# Antibody swaps at the surface of a Kineosporiaceae Fe-S oxidoreductase

A strand glutamate, hydrogen-bonded to antibody tyrosines beside a glycine-rich loop, marks this site on an Fe-S oxidoreductase from Kineosporiaceae. All structures and binding changes here are computed predictions, not measurements.

Target: MGDGRRRAWVLARAYLNLVPTTAALVWGVAHGGRPVVGRDLVVECGGMRGGYARGGTTVGNVWLHGGLGGPRRRRHEVRHADQWAVLGPLLMPALYGLEAALTRGDPRRSRFERHAGLEDGGYTTPSPSPPGDGPRGLRGGGADRR

Starting antibody Fv: VH: QVQLQESGPGLVKPSETLSLTCTVSGFYSDYPYDFWVRQAPGKGLEWLGVILPSGNAYYNTPFTSRLTISVDTSKNQFSLKLSSVTAADTAVYYCARMPDGYFDHWGQGTLVTVSS VL: EIVLTQSPDFQSVTPKEKVTITCRASQSIYYYLHWYQQKPDQSPKLLIKHATESASGIPSRFSGSGSGTDFTLTINSLEAEDAATYYCQQVDDDRSTFGQGTKLEIK

Here is the predicted structure of the unmutated complex.
Amino acid sequence: MGDGRRRAWVLARAYLNLVPTTAALVWGVAHGGRPVVGRDLVVECGGMRGGYARGGTTVGNVWLHGGLGGPRRRRHEVRHADQWAVLGPLLMPALYGLEAALTRGDPRRSRFERHAGLEDGGYTTPSPSPPGDGPRGLRGGGADRR
Amino acid sequence: QVQLQESGPGLVKPSETLSLTCTVSGFYSDYPYDFWVRQAPGKGLEWLGVILPSGNAYYNTPFTSRLTISVDTSKNQFSLKLSSVTAADTAVYYCARMPDGYFDHWGQGTLVTVSS
Amino acid sequence: EIVLTQSPDFQSVTPKEKVTITCRASQSIYYYLHWYQQKPDQSPKLLIKHATESASGIPSRFSGSGSGTDFTLTINSLEAEDAATYYCQQVDDDRSTFGQGTKLEIK
């Protein structure tokens, strides 16, 4: 739920991300994804047969994944859409990739993933089982123990 | 046509382990999510947990210490074990499989009674 | 933990009337809300997925609306066969919860 000031950002983000969003939608549909547009203009393209990394990838305003989705993970990926809009289609992937190399691929150390929210991305819950084919955003996204 | 069928003992003694198996036929999916849900007599639906093809299982919080869900992909079966049962665990147990991201395939349900 | 609260818990209704059932989530769940119908001694049946999308084979008199925290199931012209208990459900990736249910009876 946003207020009226947040609607202006929602529209601006969609505009700023128009190019990567279009490319990601074509890619997602080509890989069997079913796009669903939210009120925040972020598109969840789920059910893909492949073509994404770490259990899901956000490109522009499009969240590409092969799983179920959910509000916790969606909040995380919407923050990645913000990063895309602020940095642009060239700087976002370049800086994300550099950060991944400097952190040796550990998402819990990535400034991008910390900004997006480690708990919402599932990075703070250790897995009680070997890594599998479930959601790919976090290998420690296994059993929810309390 | 997709069919799910729960099987297992209908009567379990207190403090013992409730064990159920769900057999799935007529359906194929690359990434099935297999669920257990229960419903005590006259009460609402209670989600118990899920297991993925990888063998990773996720449980509803009150059951994390007592519940084990497992899968046998070669037999297209998944199972539930609930330890240390009491009369409060008397319920109809449903299995369900979610092939494409929504919950539209349910078993018929099996009543399990916990009684001396 | 996401709590779903349905309203009303029970309603006795006349055939052909419009019925509205609400479901409120304790925090935003976007469109990750599904509606089920359960008739006595039967398994639940999916009616609406993703808040607004009718499941296959569901009569057009059933519709869903809402997003975020406030969701509504509407039956536009109630039929006798619609006497059942209705549940909302949220799915959060590898977790799920159900609302407490709304029982509809025919007068």

Numbering is sequential along each chain. Antibody residues are labelled VH or VL, and unlabelled residues belong to the target. Each mutant is compared with the parent sequence, the best design so far.

## VL Gln27Ser/Tyr31Phe/Asp94Thr

VL Gln27 grazes Arg75, VL Tyr31 contacts Val36 and hydrogen-bonds to Glu44, and VL Asp94 forms a salt bridge with Arg72. Predicted binding is much weaker, and the mutant cannot be placed reliably. Losing the hydroxyl or the charge could be responsible, but the swaps are not separated.

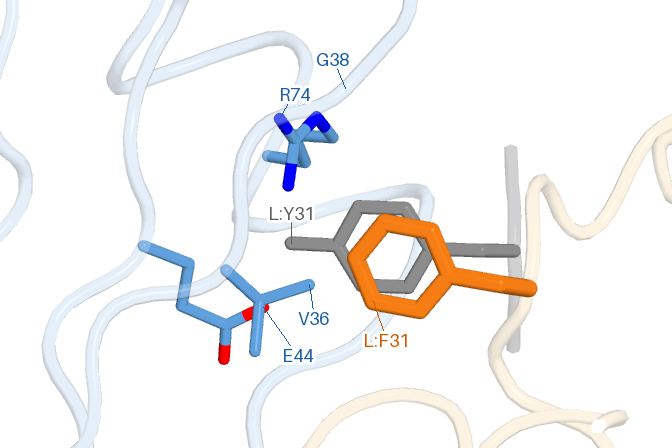
VL Tyr31Phe, old side chain gray and new orange, with target Val36, Gly38, Glu44 and Arg74 in blue. In every panel, a dashed line is a polar contact in that particular model; the description keeps to bonds found in a majority of the models.

## VH Tyr59Phe/Gly101Leu and VL Tyr31Arg

VH Tyr59 has no steady contact, VH Gly101 brushes Leu68, and VL Tyr31 engages Val36 and Glu44. This mutant is expected to be a much weaker binder. Its pose is uncertain, though losing the aromatic ring or crowding Leu68 may contribute.

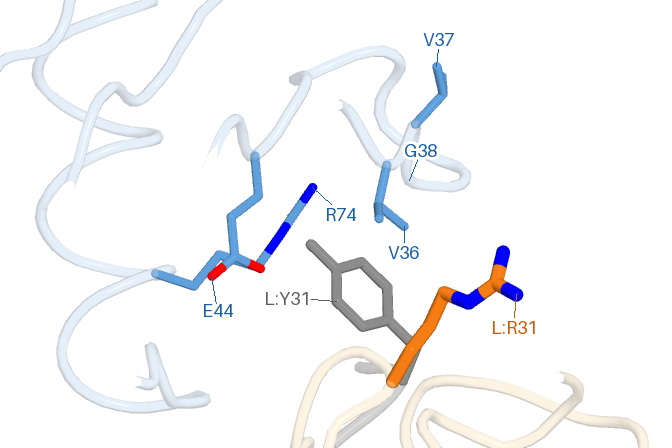
VL Tyr31Arg overlaid on the parent pose near Val36, Glu44 and Arg74.

## VH Tyr33Leu

VH Tyr33, in CDR-H1, rests against Leu68. The swap is predicted to destabilize the complex. No dependable pose emerges, but a broad ring may cover this loop leucine better than a branched side chain does.

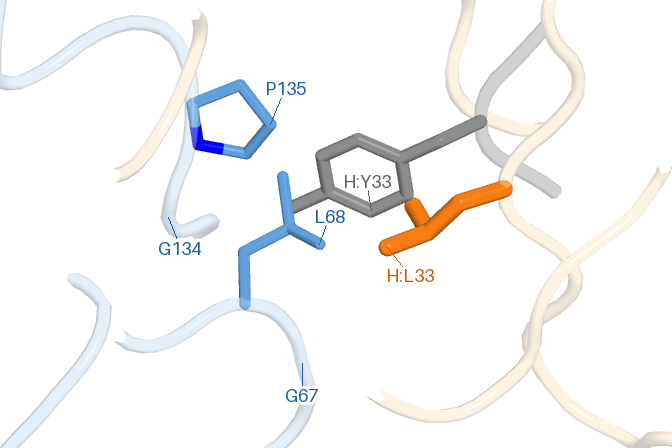
VH Tyr33Leu beside Gly67 and Leu68.

## VH Gly55Asn/Met98Val and VL Ile29Tyr

VH Gly55 makes no consistent contact, while VH Met98 meets Leu68 and VL Ile29 meets Pro71. Together the swaps make predicted binding much weaker and leave the pose unresolved. Shortening one hydrophobic side chain while enlarging another may spoil the fit.

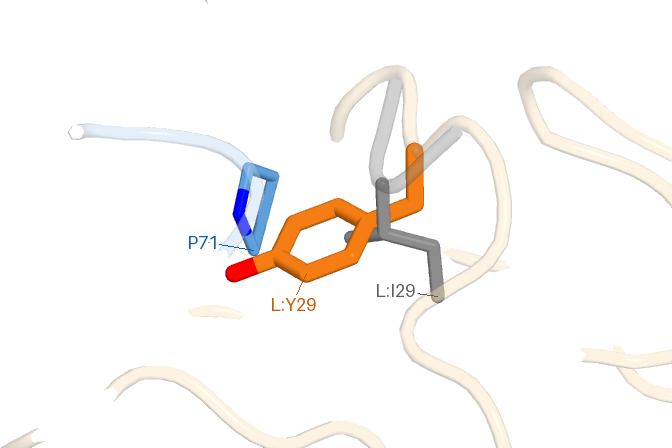
VL Ile29Tyr overlaid on the parent pose beside Pro71.

## VL Asp92Glu

VL Asp92, in CDR-L3, touches Pro71 and holds Arg72 through a salt bridge and a hydrogen bond to its backbone. Predicted binding is much weaker with glutamate. The new contacts are uncertain, but since the charge is unchanged, side-chain length probably matters against this helix.

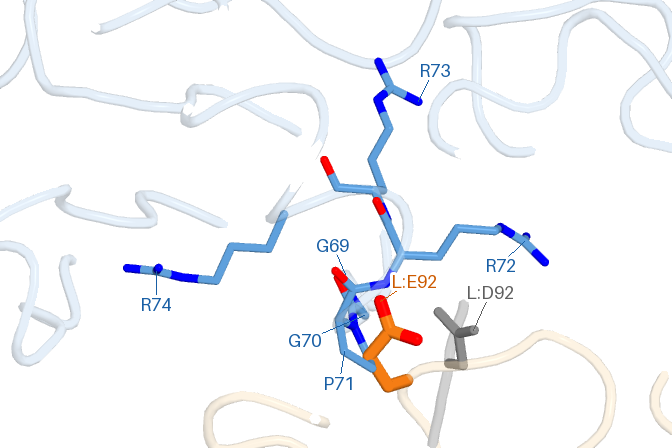
VL Asp92Glu overlaid on the parent pose near Pro71 and Arg72.

## VH Gly101Tyr

VH Gly101, in CDR-H3, lightly touches Leu68. The tyrosine mutant is expected to be a weaker binder and has no reliable placement. The loop may lack room for a ring or depend on glycine's backbone freedom.

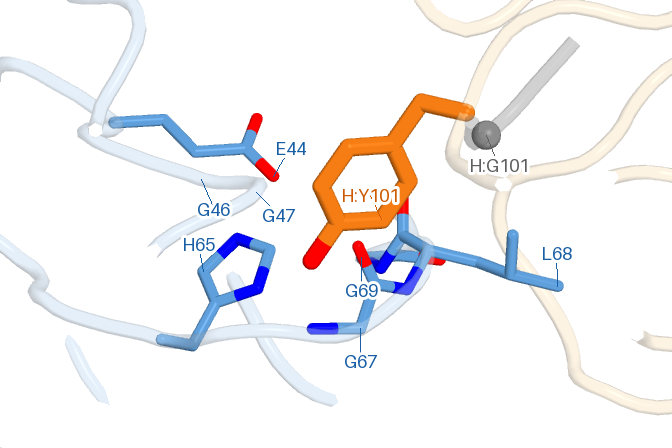
VH Gly101Tyr overlaid on the parent pose near Glu44, His65 and Leu68.

## VL Tyr32Ile

VL Tyr32, in CDR-L1, hydrogen-bonds to Glu44 and lies against Gly69, Gly70, Pro71 and Arg74. Isoleucine is predicted to destabilize the complex greatly. The pose is unresolved, but the likely cost is losing both the flat ring and its hydroxyl.

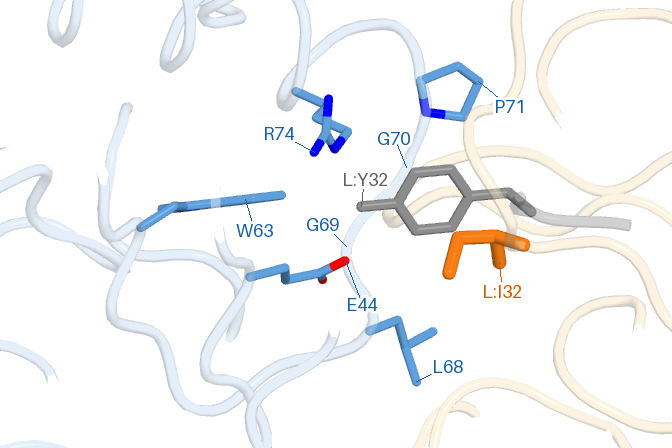
VL Tyr32Ile overlaid on the parent pose near Glu44, Pro71 and Arg74.

## VL Glu53Gln

VL Glu53, in CDR-L2, forms a salt bridge with Arg34. Predicted binding is stronger, and this mutant replaces the starting design as the parent sequence. The pose shifts so that VL Gln53 skims Val36 and VH Tyr102 meets Arg34. Releasing the salt bridge may let the antibody settle better along this strand.

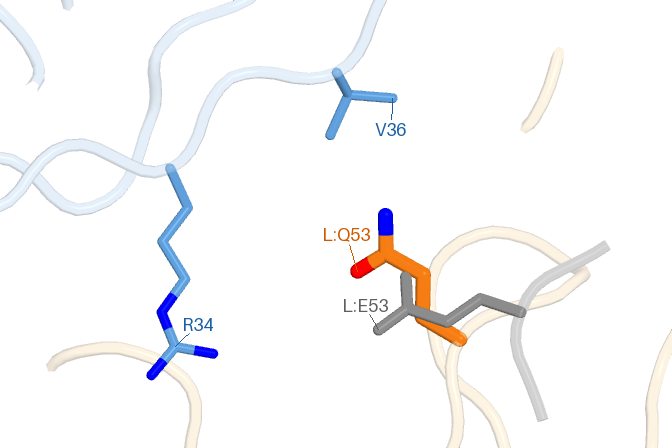
VL Glu53Gln with Arg34 and Val36.

## VH Asp100Phe

VH Asp100, in CDR-H3, has no steady target partner. The mutant is expected to be a stronger binder and is carried forward. In a shifted pose, the ring contacts Val36, Glu44, Gly46, Gly47, His65 and Leu68. Phenylalanine probably fills a surface where aspartate would be costly to bury near Glu44. Elsewhere, VL Tyr31 reaches Gly38, VH Tyr31 leaves Tyr52, and VL Arg95 is no longer close to the like-charged Arg72.

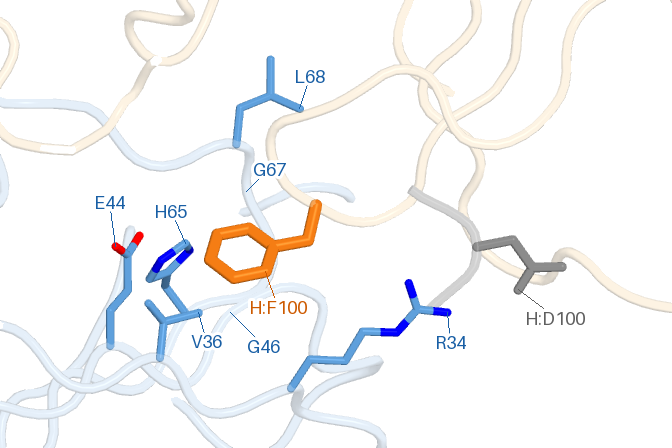
VH Asp100Phe near Val36, Glu44, His65 and Leu68, with the previous antibody overlaid on the new pose.

## VH Asp30Gly/Ser54Arg and VL Gln53Leu

VH Asp30 forms a salt bridge with Arg49, VH Ser54 lacks a steady contact, and VL Gln53 skims Val36. The combination is predicted to stabilize the complex and becomes the parent sequence. As the pose shifts, the salt bridge disappears, VH Arg54 makes a backbone hydrogen bond with Asp133, VL Leu53 rests on Val36, and VH Tyr102 bonds to the Pro35 backbone. Leucine against valine is a plausible hydrophobic gain, though no single swap can be credited.

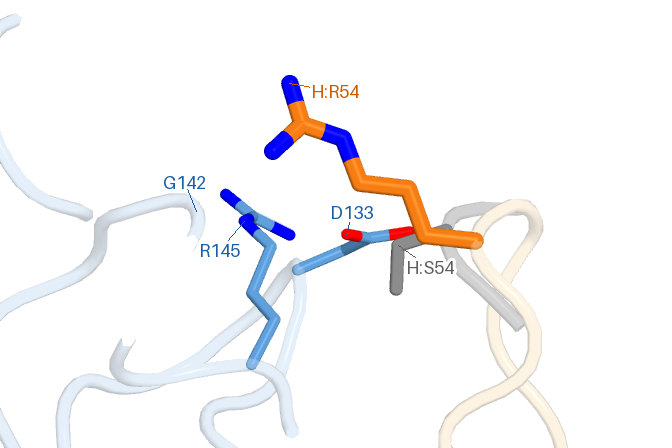
VH Ser54Arg with Asp133, Gly142 and Arg145.

## VL Tyr30Trp

VL Tyr30 lies against Arg74 and hydrogen-bonds to it and to the Arg39 backbone. With tryptophan, predicted binding is much weaker. The larger ring touches Asp40 and Arg74 without those bonds, suggesting that the hydroxyl matters more than added surface. The altered pose brings VH Met98 onto Leu68 but breaks the bond from VH Tyr102 to Pro35.

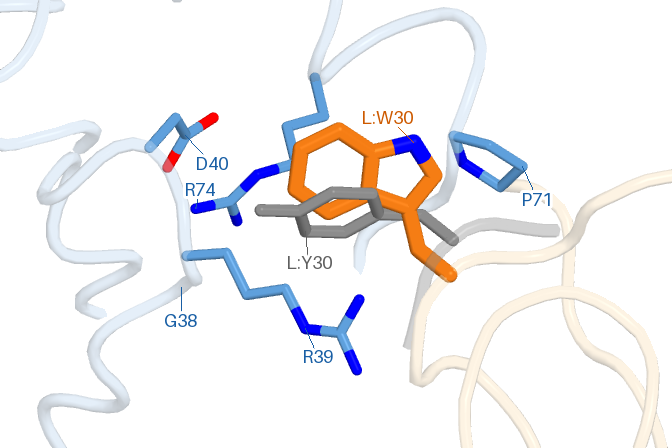
VL Tyr30Trp among Arg39, Asp40 and Arg74.

## VH Arg54Asn

VH Arg54, in CDR-H2, touches Asp133 and shares a backbone hydrogen bond with it. Predicted binding is essentially unchanged, so the parent sequence keeps arginine. Asparagine makes no steady contact, which implies that this interaction contributes little.

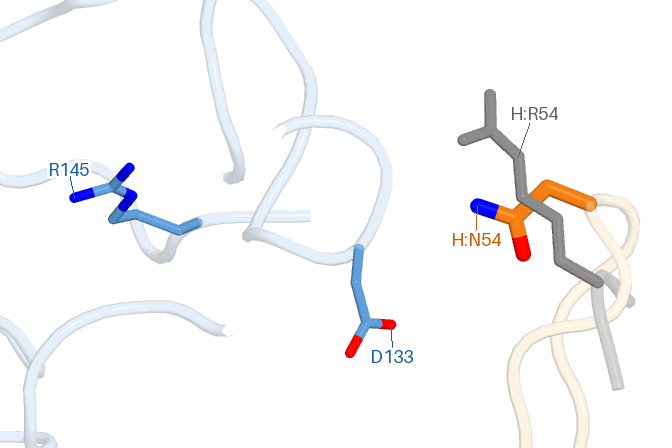
VH Arg54Asn with Asp133 and Arg145.

## VH Leu52Tyr/Arg54Ser/Pro99Gly

VH Leu52 and VH Arg54 contact Asp133, and VH Pro99 grazes Leu68. These swaps are predicted to destabilize the complex severely, leaving no trustworthy pose. Replacing rigid proline with glycine may loosen CDR-H3 beside VH Phe100, although that swap is not tested alone.

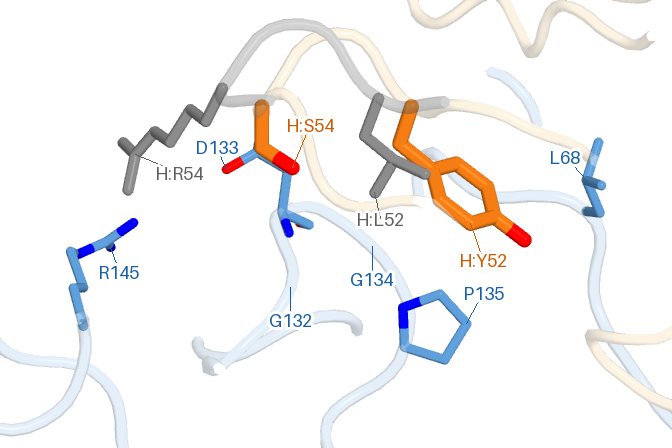
VH Leu52Tyr/Arg54Ser overlaid on the parent pose near Leu68 and Asp133.

## VH Tyr102Trp

VH Tyr102 contacts Arg34 and Val36 and hydrogen-bonds to the backbone of Arg34 and Pro35. The result is expected to be a weaker binder. Tryptophan only brushes Arg34, and the shifted pose costs VH Phe100 its Val36 contact and VL Tyr31 its bond to Arg74. Tyrosine's size and hydroxyl appear better matched to this strand.

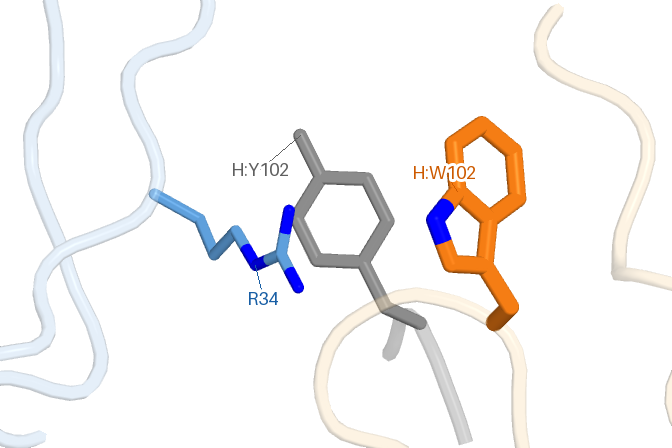
VH Tyr102Trp beside Arg34, with the parent antibody overlaid on the new pose.

## VH Arg54Asp and VL Tyr31Trp/Tyr32Glu

VH Arg54 meets Asp133, while both VL tyrosines hydrogen-bond to Glu44 and touch Arg74. Predicted binding is much weaker, and the new contacts cannot be assigned. Losing the tyrosines and placing acids near Glu44 and Asp133 are all plausible costs.

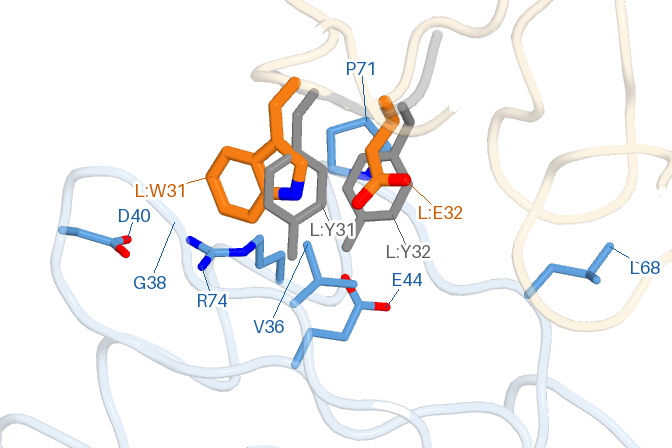
VL Tyr31Trp/Tyr32Glu overlaid on the parent pose near Val36, Glu44 and Arg74.

## VH Ser29Asp/Leu52Tyr and VL Asp93Gln

VH Ser29 grazes Arg49, VH Leu52 contacts Asp133, and VL Asp93 bonds backbone to backbone with Gly69. Predicted binding stays about level, and the parent sequence is retained. VH Asp29 gains a salt bridge with Arg49 and a backbone hydrogen bond with Arg34, VH Tyr52 meets Leu68 and Pro130, and VL Gln93 touches Leu68 while keeping the Gly69 bond. Rearrangement around VH Tyr102, which loses its Pro35 bond, may offset these gains.

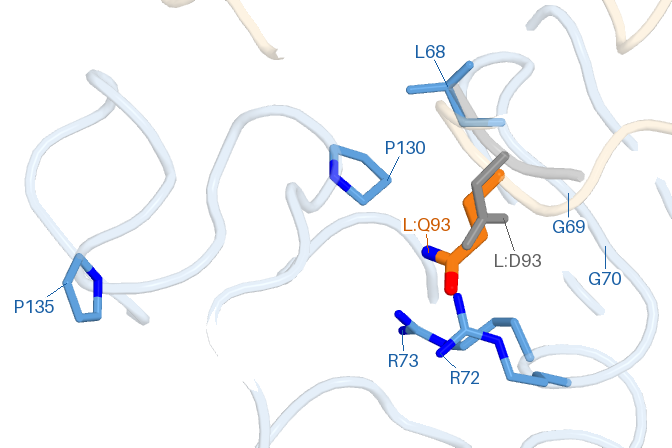
VL Asp93Gln near Leu68, Gly69 and Arg72.

## VH Asp30Gly/Ser54Arg/Asp100Phe and VL Glu53Leu

The best design overall carries these swaps. Its predicted binding is much stronger than that of the starting design, and its interface is modelled with moderate confidence.

Final antibody Fv: VH: QVQLQESGPGLVKPSETLSLTCTVSGFYSGYPYDFWVRQAPGKGLEWLGVILPRGNAYYNTPFTSRLTISVDTSKNQFSLKLSSVTAADTAVYYCARMPFGYFDHWGQGTLVTVSS VL: EIVLTQSPDFQSVTPKEKVTITCRASQSIYYYLHWYQQKPDQSPKLLIKHATLSASGIPSRFSGSGSGTDFTLTINSLEAEDAATYYCQQVDDDRSTFGQGTKLEIK

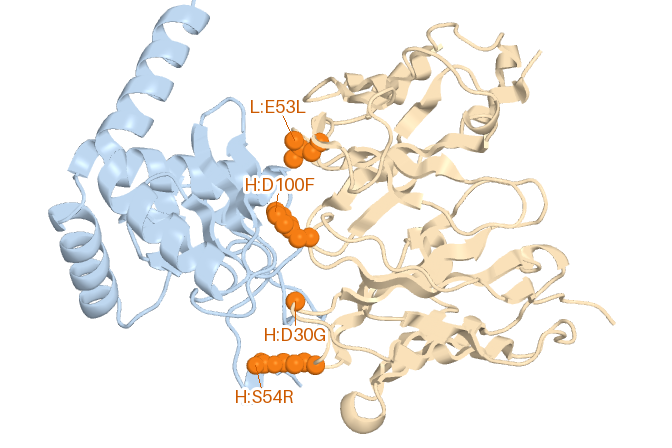
The final complex, target pale blue and antibody pale orange, with side chains that differ from the start as orange spheres.

The predictions favor an aromatic interface around Glu44, Val36 and Leu68. Tyrosines at VL 30, 31 and 32 supply rings and hydrogen bonds around Glu44 and Arg74, VH Phe100 spans Val36 to Leu68, VH Tyr33 covers Leu68, and VH Tyr102 engages the strand backbone. They also favor a neutral side chain at VL 53, the short aspartate at VL 92 and glycine at VH 101. VH 54 appears more tolerant, as does VL 93, whose hydrogen bond uses the backbone. The swaps to avoid are those that replace the contacting tyrosines, even with tryptophan, lengthen VL Asp92 or add bulk at VH 101.